The antibody Fv in this run covered a surface of helix, strand edge and cysteine-bearing loops on a YgiT-type zinc finger domain-containing protein from unclassified Candidatus Altiarchaeales. All structures and effects on binding came from computation, and none was checked by experiment.

Target: MKEKEKCQFCGGILDHKKTNVDLRVNNEFIIFEDVPAKVCGQCGEKYFSAEVYTIIEERVKKKEDVKKVINVPVMCFPVSV

Starting antibody: VH: EVQLVESGGGLVQPGGSLRLSCAASGFSLFFFQMHWVRQAPGKGLEWVAYILPSKGSISYADSVKGRFTISADTSKNTAYLQMNSLRAEDTAVYYCARLLWLDGKLEVYWGQGTLVTVSS VL: DIQMTQSPSSLSASVGDRVTITCRASQSIRYALAWYQQKPGKAPKLLIYSADTLESGVPSRFSGSRSGTDFTLTISSLQPEDFATYYCQQWDRYTGRWTFGQGTKVEIK

In silico complex, binder last:
């Protein structure tokens, strides 16, 4: 039995699963779906491999394999609150 | 070997400005947290500012908010600290540090520091 | 704001001594605490992160522990190269902010 990996923030157990990654790049908002990650079951912290980071960076640079484009409203918070 | 090189320090009069640079080699800044930490002569470490380019996140210490601006140019793999309205109490060695959680392990690297002296 | 109270501010010790340094957080920070070593004229060097995880290449005589909001760095048998200043540091994973303790200077007795 492998010793379970623990979350570096809360000490919870990390599970291997796929998650979304949201990026902000030079006024663009980019979503990667189904990214392999280690995710803490207790607090939700996400950890990625060097390979995952490399793939994301290359895809963002080359704008390859865009699945869809969505409009994202940018809203103002009321000044008087 | 990963290296961070600070530059842009020097002697400046009160009210003046300086721009510090932190040039990174061998990695992209896009996913790294970039921090500026300063240390006044004979004093402890004081956190100054942070940027995370992939999230567009920026934070400042209260002591520098409104006077200092952190930025990054990921195409040049360089982070910057624009320091305006400098005061004598800003005299310190300024370090940059980069940090990434990689597979649950902390990767952190520090530069050598650059001295800023604010004096008449 | 989270305050980190580090003690003692300095201590004198001999080679071979057991040294203990503490930090107290003003509120819960879970495991979000690191310990750094700094020698004069050098950048800080990471020793311990996540309260008790030893950084690669750091000797096993260094250890960290947590009890609630109290954090301890222990050097089990002090060596000549361990005379330095030590800092605890907390991080806020949401804002990216860091807070350092005041530092502990470990000097030769």

H: and L: mark the heavy and light chains, unprefixed residues belong to the target, and numbering is sequential along each chain, without an antibody numbering scheme.

At the outset, CDR-H1 lay against the helix carrying Y53 and E57, and CDR-H2 met the strand at R24. CDR-H3 reached from Y53 across Y47 to Q8, while the light chain gathered around F9. Each round was compared with the parent sequence, meaning the best design up to that point.

## Round 1: CDR-H2

With H:P53R and H:K55V, predicted affinity fell sharply. H:P53 had only grazed R24, and H:K55 had hydrogen-bonded to the D22 backbone. The variant could not be placed reliably, so its contacts were unknown. An arginine near R24 may have been repelled, but the changes were not tested separately.

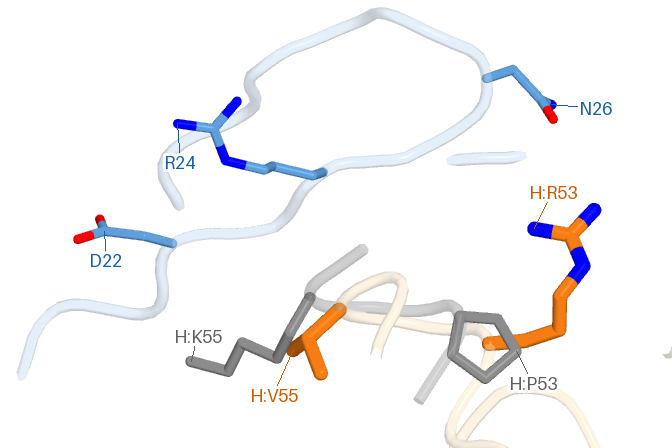
H:K55V and H:P53R are shown near D22, R24 and N26, with old side chains gray, new ones orange and target residues blue. Each close-up shows one of several predicted models, with close polar atoms joined by dashes; the text follows the consensus of the predictions, so the two can differ.

## Round 2: CDR-H2 and CDR-L1

H:P53L and L:R30K made the modelled interaction stronger. The leucine brushed V25 as well as R24. The lysine still packed on F9 but gave up the arginine's packing and backbone hydrogen bond at C10. These contacts did not explain the gain, and both changes entered the parent sequence.

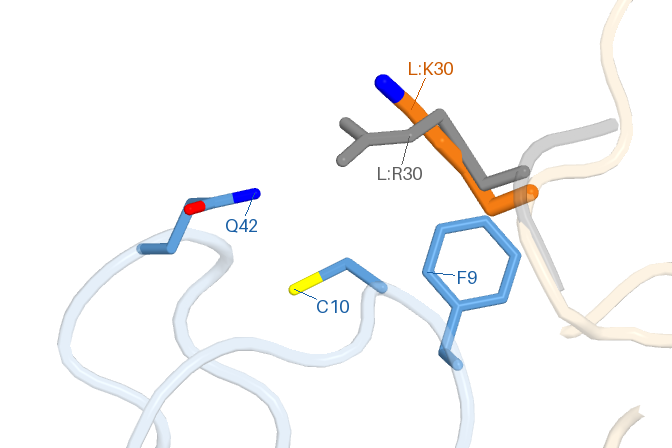
L:R30K is shown beside F9, C10 and Q42.

## Round 3: CDR-H2, CDR-H3 and around CDR-L2

The combination of H:K55P, H:G104N, L:Y49Q and L:S50T was much less likely to bind, by the model. H:K55 had bonded to D22, H:G104 and L:S50 had hydrogen-bonded to Q8, and the framework residue L:Y49 had just reached Q8. No dependable complex emerged. Disturbing so much around Q8 at once was a plausible cause, as was proline's constraint on CDR-H2.

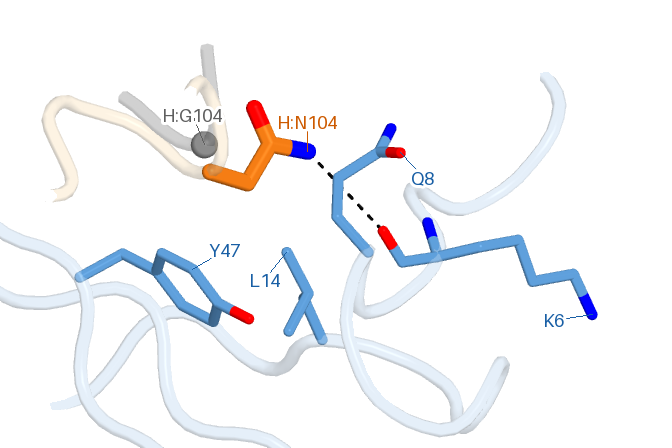
H:G104N is shown with K6, Q8, L14 and Y47.

## Round 4: All heavy-chain CDRs and CDR-L1

Computed binding went up with H:F32Y, H:S54V, H:G104L and L:K30G. Where glycine had offered Q8 a backbone hydrogen bond, H:L104 packed against E5, Q8, L14 and Y47. Covering this partly nonpolar patch was the likeliest benefit, though it was not isolated.

H:V54 kept the backbone pairing with R24, H:32 made no steady contact as either residue, and L:G30 largely let go of F9. Elsewhere H:F30 gained V60 and H:D103 lost S49. All four changes were carried forward.

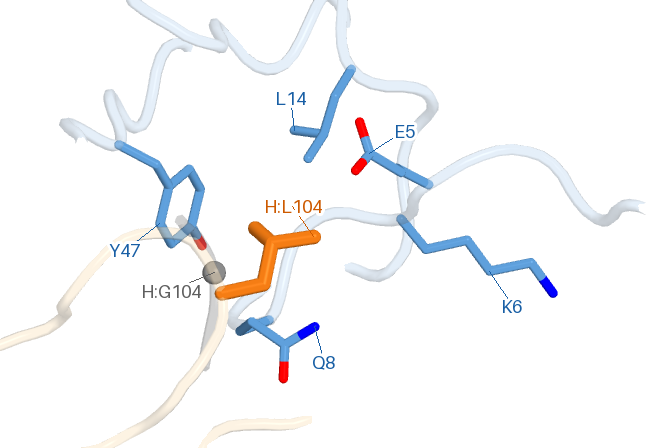
H:G104L is shown among E5, K6, Q8, L14 and Y47.

## Round 5: CDR-H1 and around CDR-L2

H:F30L, H:F31I, L:Y49F and L:S50F weakened the modelled interaction greatly. The heavy-chain phenylalanines had covered V25 and the helix from Y53 to V60, while L:Y49 had skimmed Q8. The variant's position was too uncertain to assign contacts. A phenylalanine at L:50 could not have reproduced serine's side-chain hydrogen bonding at Q8, and may have crowded it.

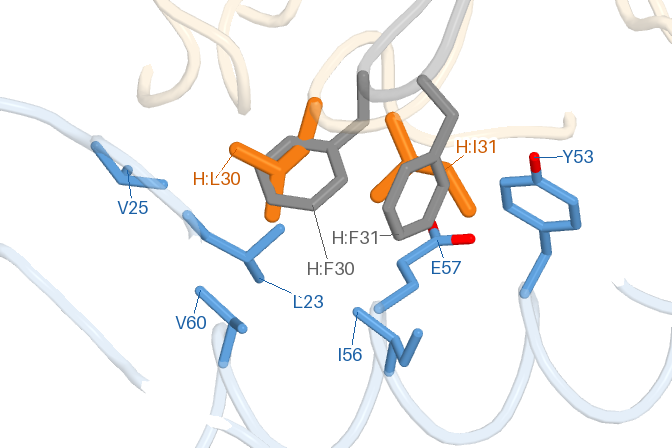
H:F31I and H:F30L are shown with L23, V25, Y53, I56, E57 and V60.

## Round 6: All heavy-chain CDRs

Predicted affinity fell after H:F30Y, H:V54E and H:L102F. H:Y30 left E57 and V60 for the L23–V25 strand and hydrogen-bonded to the R24 backbone. H:E54 lost the pairing with R24 and formed no steady salt bridge in its place. H:F102 packed on A50 and Y53 as leucine had. The H:S28–E57 and H:W101–Y53 hydrogen bonds also vanished, suggesting a looser hold on the helix.

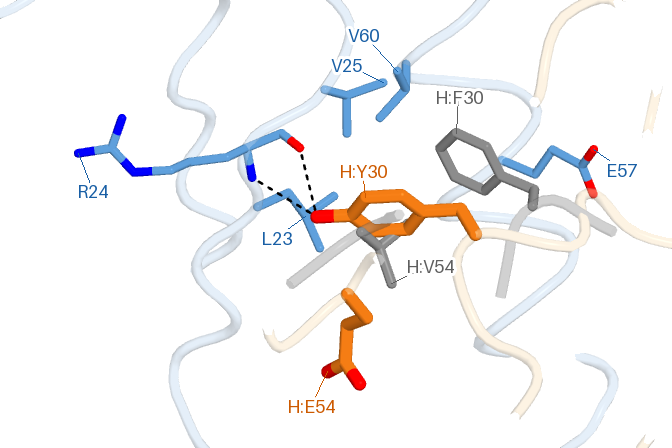
H:F30Y and H:V54E are shown near L23, R24, V25, E57 and V60.

## Round 7: CDR-H2 and CDR-H3

Introducing H:V54S, H:L102K and H:D103S lowered computed binding. H:S54 still paired with R24, and H:K102 still lay on A50 and Y53, although it brought a charge to a nonpolar contact. H:S103 kept the backbone bond to F48 but reduced the K38 salt bridge to a hydrogen bond. Removing the acid from near E5 evidently did not offset the combined costs.

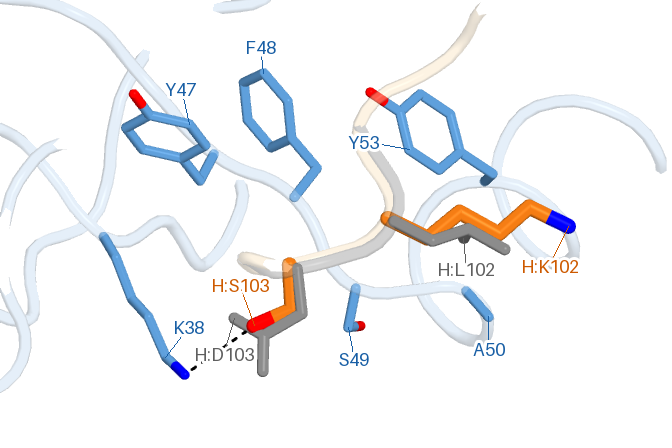
H:D103S and H:L102K are shown with K38, Y47, F48, S49, A50 and Y53.

## Round 8: CDR-H3 and CDR-L1

H:L100W with L:I29R brought a large drop in predicted affinity. Leucine had packed only on Y53, whereas tryptophan also reached F48, S49 and A50 and bonded to the F48 backbone. L:29 exchanged a glancing contact with F9 for one with Q8. Meanwhile H:F30 lost E57 and V60, and H:W101 lost its bond to Y53. The larger ring may have gained contacts by displacing its neighbors.

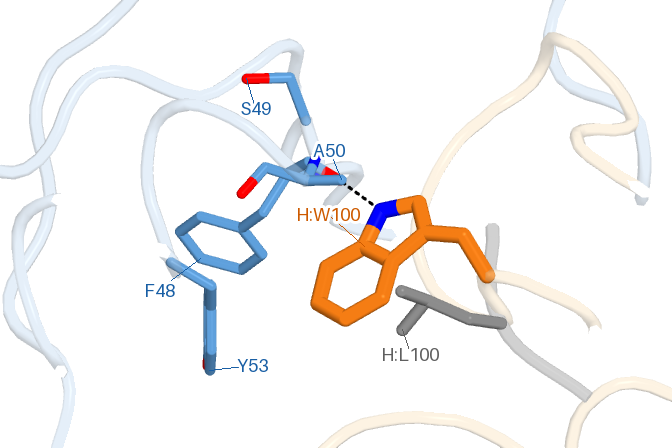
H:L100W is shown against F48, S49, A50 and Y53.

## Round 9: CDR-H3 and CDR-L1

A variant carrying H:W101L and L:Y31M was far less likely to bind, by the model. H:W101 had packed on Q8 and Y47, and L:Y31 had covered F9, C10 and G11 while pairing with the F9 backbone. No trustworthy arrangement was found without them. The aliphatic replacements probably lacked the broad faces these contacts needed, though either could have been responsible.

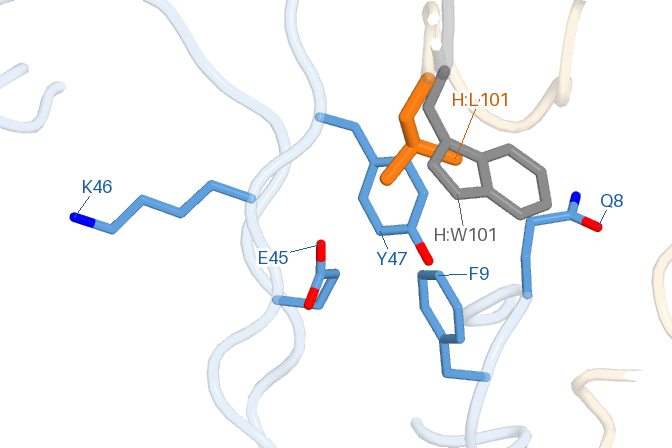
H:W101L is shown with Q8, F9, E45, K46 and Y47.

## Round 10: CDR-H2 and CDR-H3

The modelled interaction got weaker with H:V54Q, H:G56P, H:L100R and H:D103L. H:Q54 kept the R24 pairing and added L23, H:P56 packed on R24 where glycine had barely reached, and H:R100 remained on Y53. H:L103 retained the F48 backbone bond and packed on K38, F48 and S49, but could not form a salt bridge. As in round 7, losing that charge pair was a reasonable suspect.

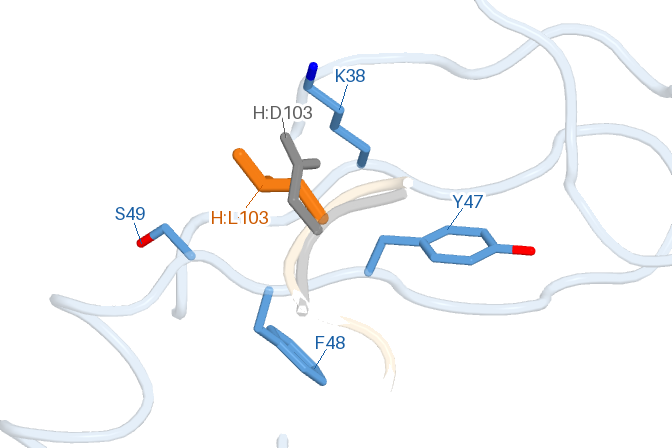
H:D103L is shown beside K38, Y47, F48 and S49.

## Round 11: CDR-H2 and CDR-H3

H:L53P, H:V54A, H:W101Y and H:D103S sent computed binding steeply down. H:P53 lost its faint touch on R24, and H:A54 lost the backbone pairing. H:Y101 kept the bond to Y53 but left Q8 and Y47, while H:S103 abandoned K38 and F48 for Q8. H:L102 took over the F48 backbone bond and came off A50 and Y53, suggesting that CDR-H3 had slipped out of register.

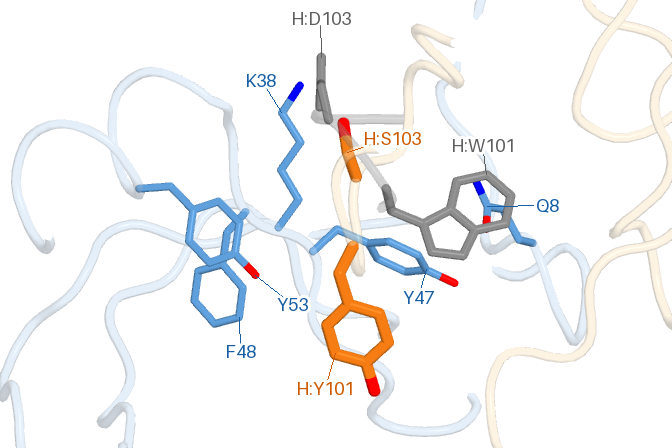
H:D103S and H:W101Y are shown with Q8, K38, Y47, F48 and Y53.

## Round 12: CDR-H2, CDR-H3 and CDR-L3

Predicted affinity fell a long way with H:K55Q, H:W101F, H:L104G and L:W91F. H:55 stayed marginal near D22 and R24, and L:F91 packed on F9 more than tryptophan had. H:F101 covered Q8, F9 and Y47 but lacked the backbone bond to Y53. Glycine at H:104 recovered its bond to Q8 while vacating the leucine's patch, and L:S50 lost a hydrogen bond to Q8. The thinner packing from CDR-H3 probably contributed.

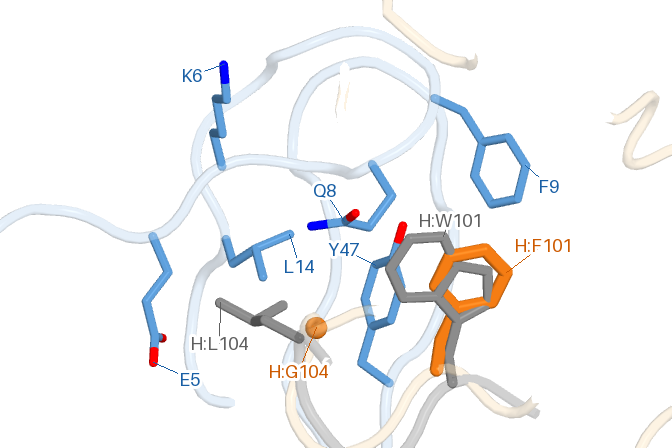
H:W101F and H:L104G are shown among E5, K6, Q8, F9, L14 and Y47.

## Round 13: CDR-H1, CDR-H2 and CDR-L2

With H:F30M, H:V54W and L:S50N, the antibody was less likely to bind, by the model. H:M30 only brushed V25, where phenylalanine had packed on V25, E57 and V60. H:W54 kept the R24 pairing and added V21 and L23. L:N50 still bonded to Q8 but no longer to its backbone, and H:W101 lost its bond to Y53. Extra packing along the strand apparently did not compensate.

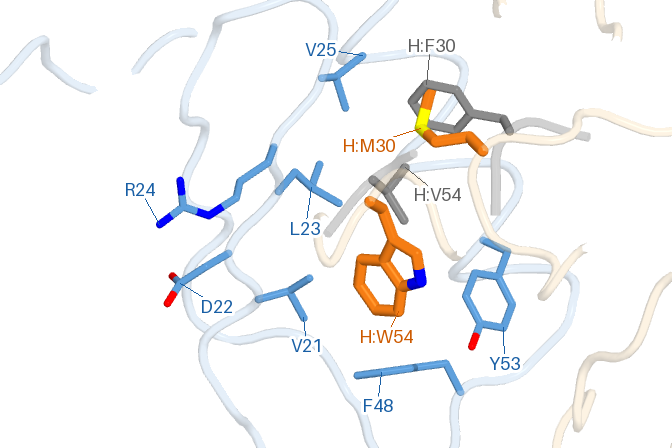
H:V54W and H:F30M are shown with V21, D22, L23, R24, V25, F48 and Y53.

## Round 14: All heavy-chain CDRs and CDR-L3

H:F31L, H:V54S, H:L104G and L:W91Y left the modelled interaction much weaker. H:L31 kept I56 and E57 but traded Y53 for L23. H:S54 held the R24 pairing and touched L23, and L:Y91 packed on the F9 that tryptophan had grazed. H:G104 again offered only a backbone bond to Q8, and the H:S28–E57 and H:W101–Y53 bonds disappeared. The parallel with round 12 pointed toward the missing leucine at H:104.

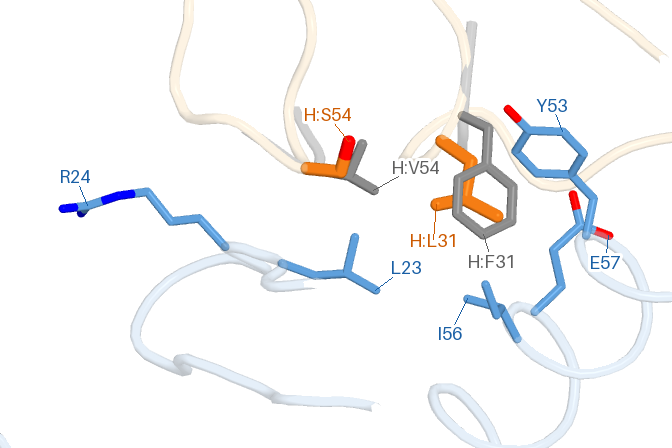
H:F31L and H:V54S are shown near L23, R24, Y53, I56 and E57.

## Round 15: CDR-H1, CDR-H3 and CDR-L2

Computed binding dropped heavily under H:F31I, H:L100M, H:L104F and L:S50A. The original residues had packed on Y53 from H:31 and H:100, filled the patch at L14 and Y47, and bonded to Q8. The new complex was too ill-defined to interpret. Phenylalanine may have overfilled the patch, and alanine lacked serine's hydroxyl. As in round 5, a β-branched isoleucine at H:31 was also present.

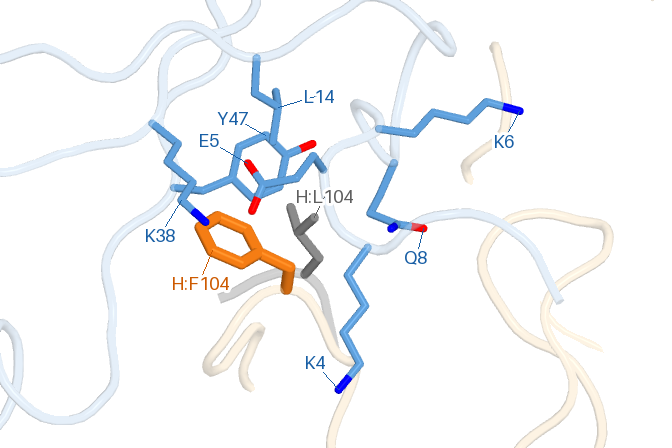
H:L104F is shown with K4, E5, K6, Q8, L14, K38 and Y47.

## Round 16: CDR-H1 and CDR-L3

With H:F30L, H:F31L and L:W91Y, predicted affinity rose. H:L30 touched V25 and V60 only lightly, H:L31 kept phenylalanine's contacts with Y53, I56 and E57, and L:Y91 turned a glancing contact with F9 into packing. The framework residue H:T74 gained a hydrogen bond to N26, while H:S28 lost its bond to E57.

H:F31L and L:W91Y had also appeared in round 14, so that setback probably arose from its other changes or from the absence of H:F30L. This variant became the parent sequence.

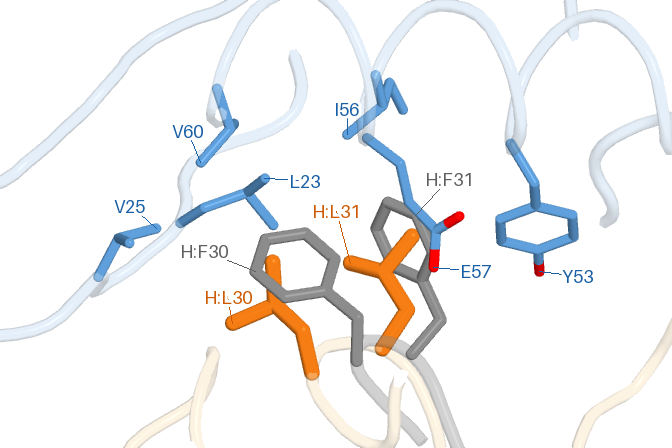
H:F31L and H:F30L are shown against L23, V25, Y53, I56, E57 and V60.

## Round 17: CDR-H2 and CDR-L1

H:L53Q and L:G30Q left computed binding essentially unchanged. H:Q53 skimmed R24 as leucine had, and L:Q30 packed on C10 where glycine had grazed F9. CDR-H1 picked up some packing, with no evident benefit. Both positions seemed peripheral, and the parent sequence was retained.

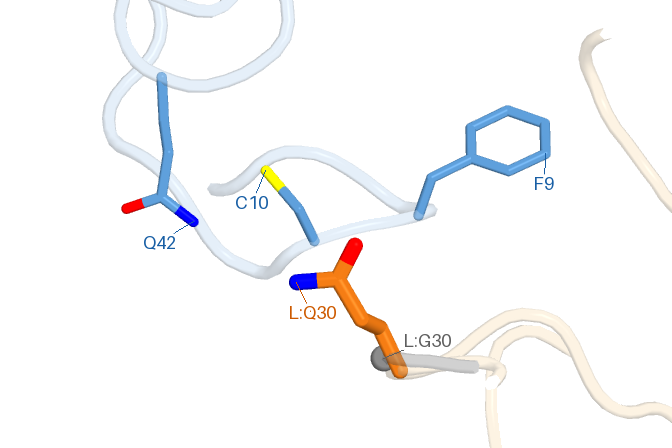
L:G30Q is shown beside F9, C10 and Q42.

## The resulting design

The best design overall came from round 16, with a confidently modelled interface and much higher predicted affinity than the start. It carried H:F30L, H:F31L, H:F32Y, H:P53L, H:S54V, H:G104L, L:R30G and L:W91Y.

Its sequence: VH: EVQLVESGGGLVQPGGSLRLSCAASGFSLLLYQMHWVRQAPGKGLEWVAYILLVKGSISYADSVKGRFTISADTSKNTAYLQMNSLRAEDTAVYYCARLLWLDLKLEVYWGQGTLVTVSS VL: DIQMTQSPSSLSASVGDRVTITCRASQSIGYALAWYQQKPGKAPKLLIYSADTLESGVPSRFSGSRSGTDFTLTISSLQPEDFATYYCQQYDRYTGRWTFGQGTKVEIK

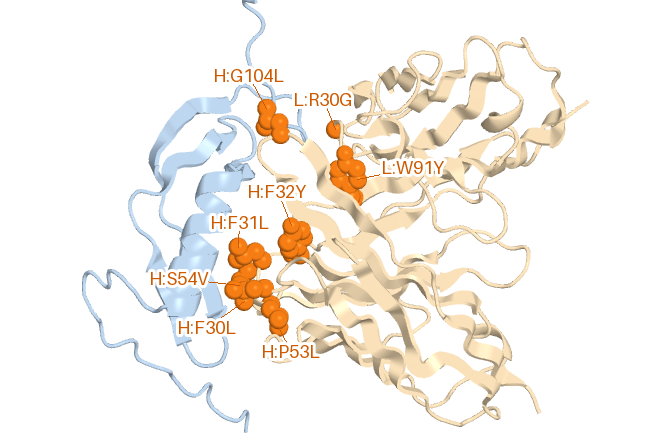
The whole final complex is shown with the target pale blue, the antibody pale orange and side chains that differ from the start as orange spheres.

## What the predictions favored

CDR-H3 carried the center of the interface. The predictions favored tryptophan at H:101 against Q8, F9 and Y47, aspartate at H:103 opposite K38, and leucine at H:104 over L14 and Y47. Leucines at H:31, H:100 and H:102 suited the helix around Y53. CDR-H2 paired with R24 through the backbone of H:54, which made loop geometry look more important there than added bulk.

On the light chain, the favored arrangement surrounded F9 with tyrosines at L:31 and L:91, kept a small hydrogen-bonding serine at L:50 for Q8, and retained the untested salt bridge from L:R93 to E45. H:53 and L:30 allowed more latitude.

The predictions argued against replacing H:W101, removing the charge at H:103, returning H:104 to glycine or enlarging H:100 to tryptophan, although each was seen only alongside other changes. Extra contacts were a poor guide to computed binding when they came at the expense of the K38 salt bridge or the backbone bonds to R24, F48 and Y53.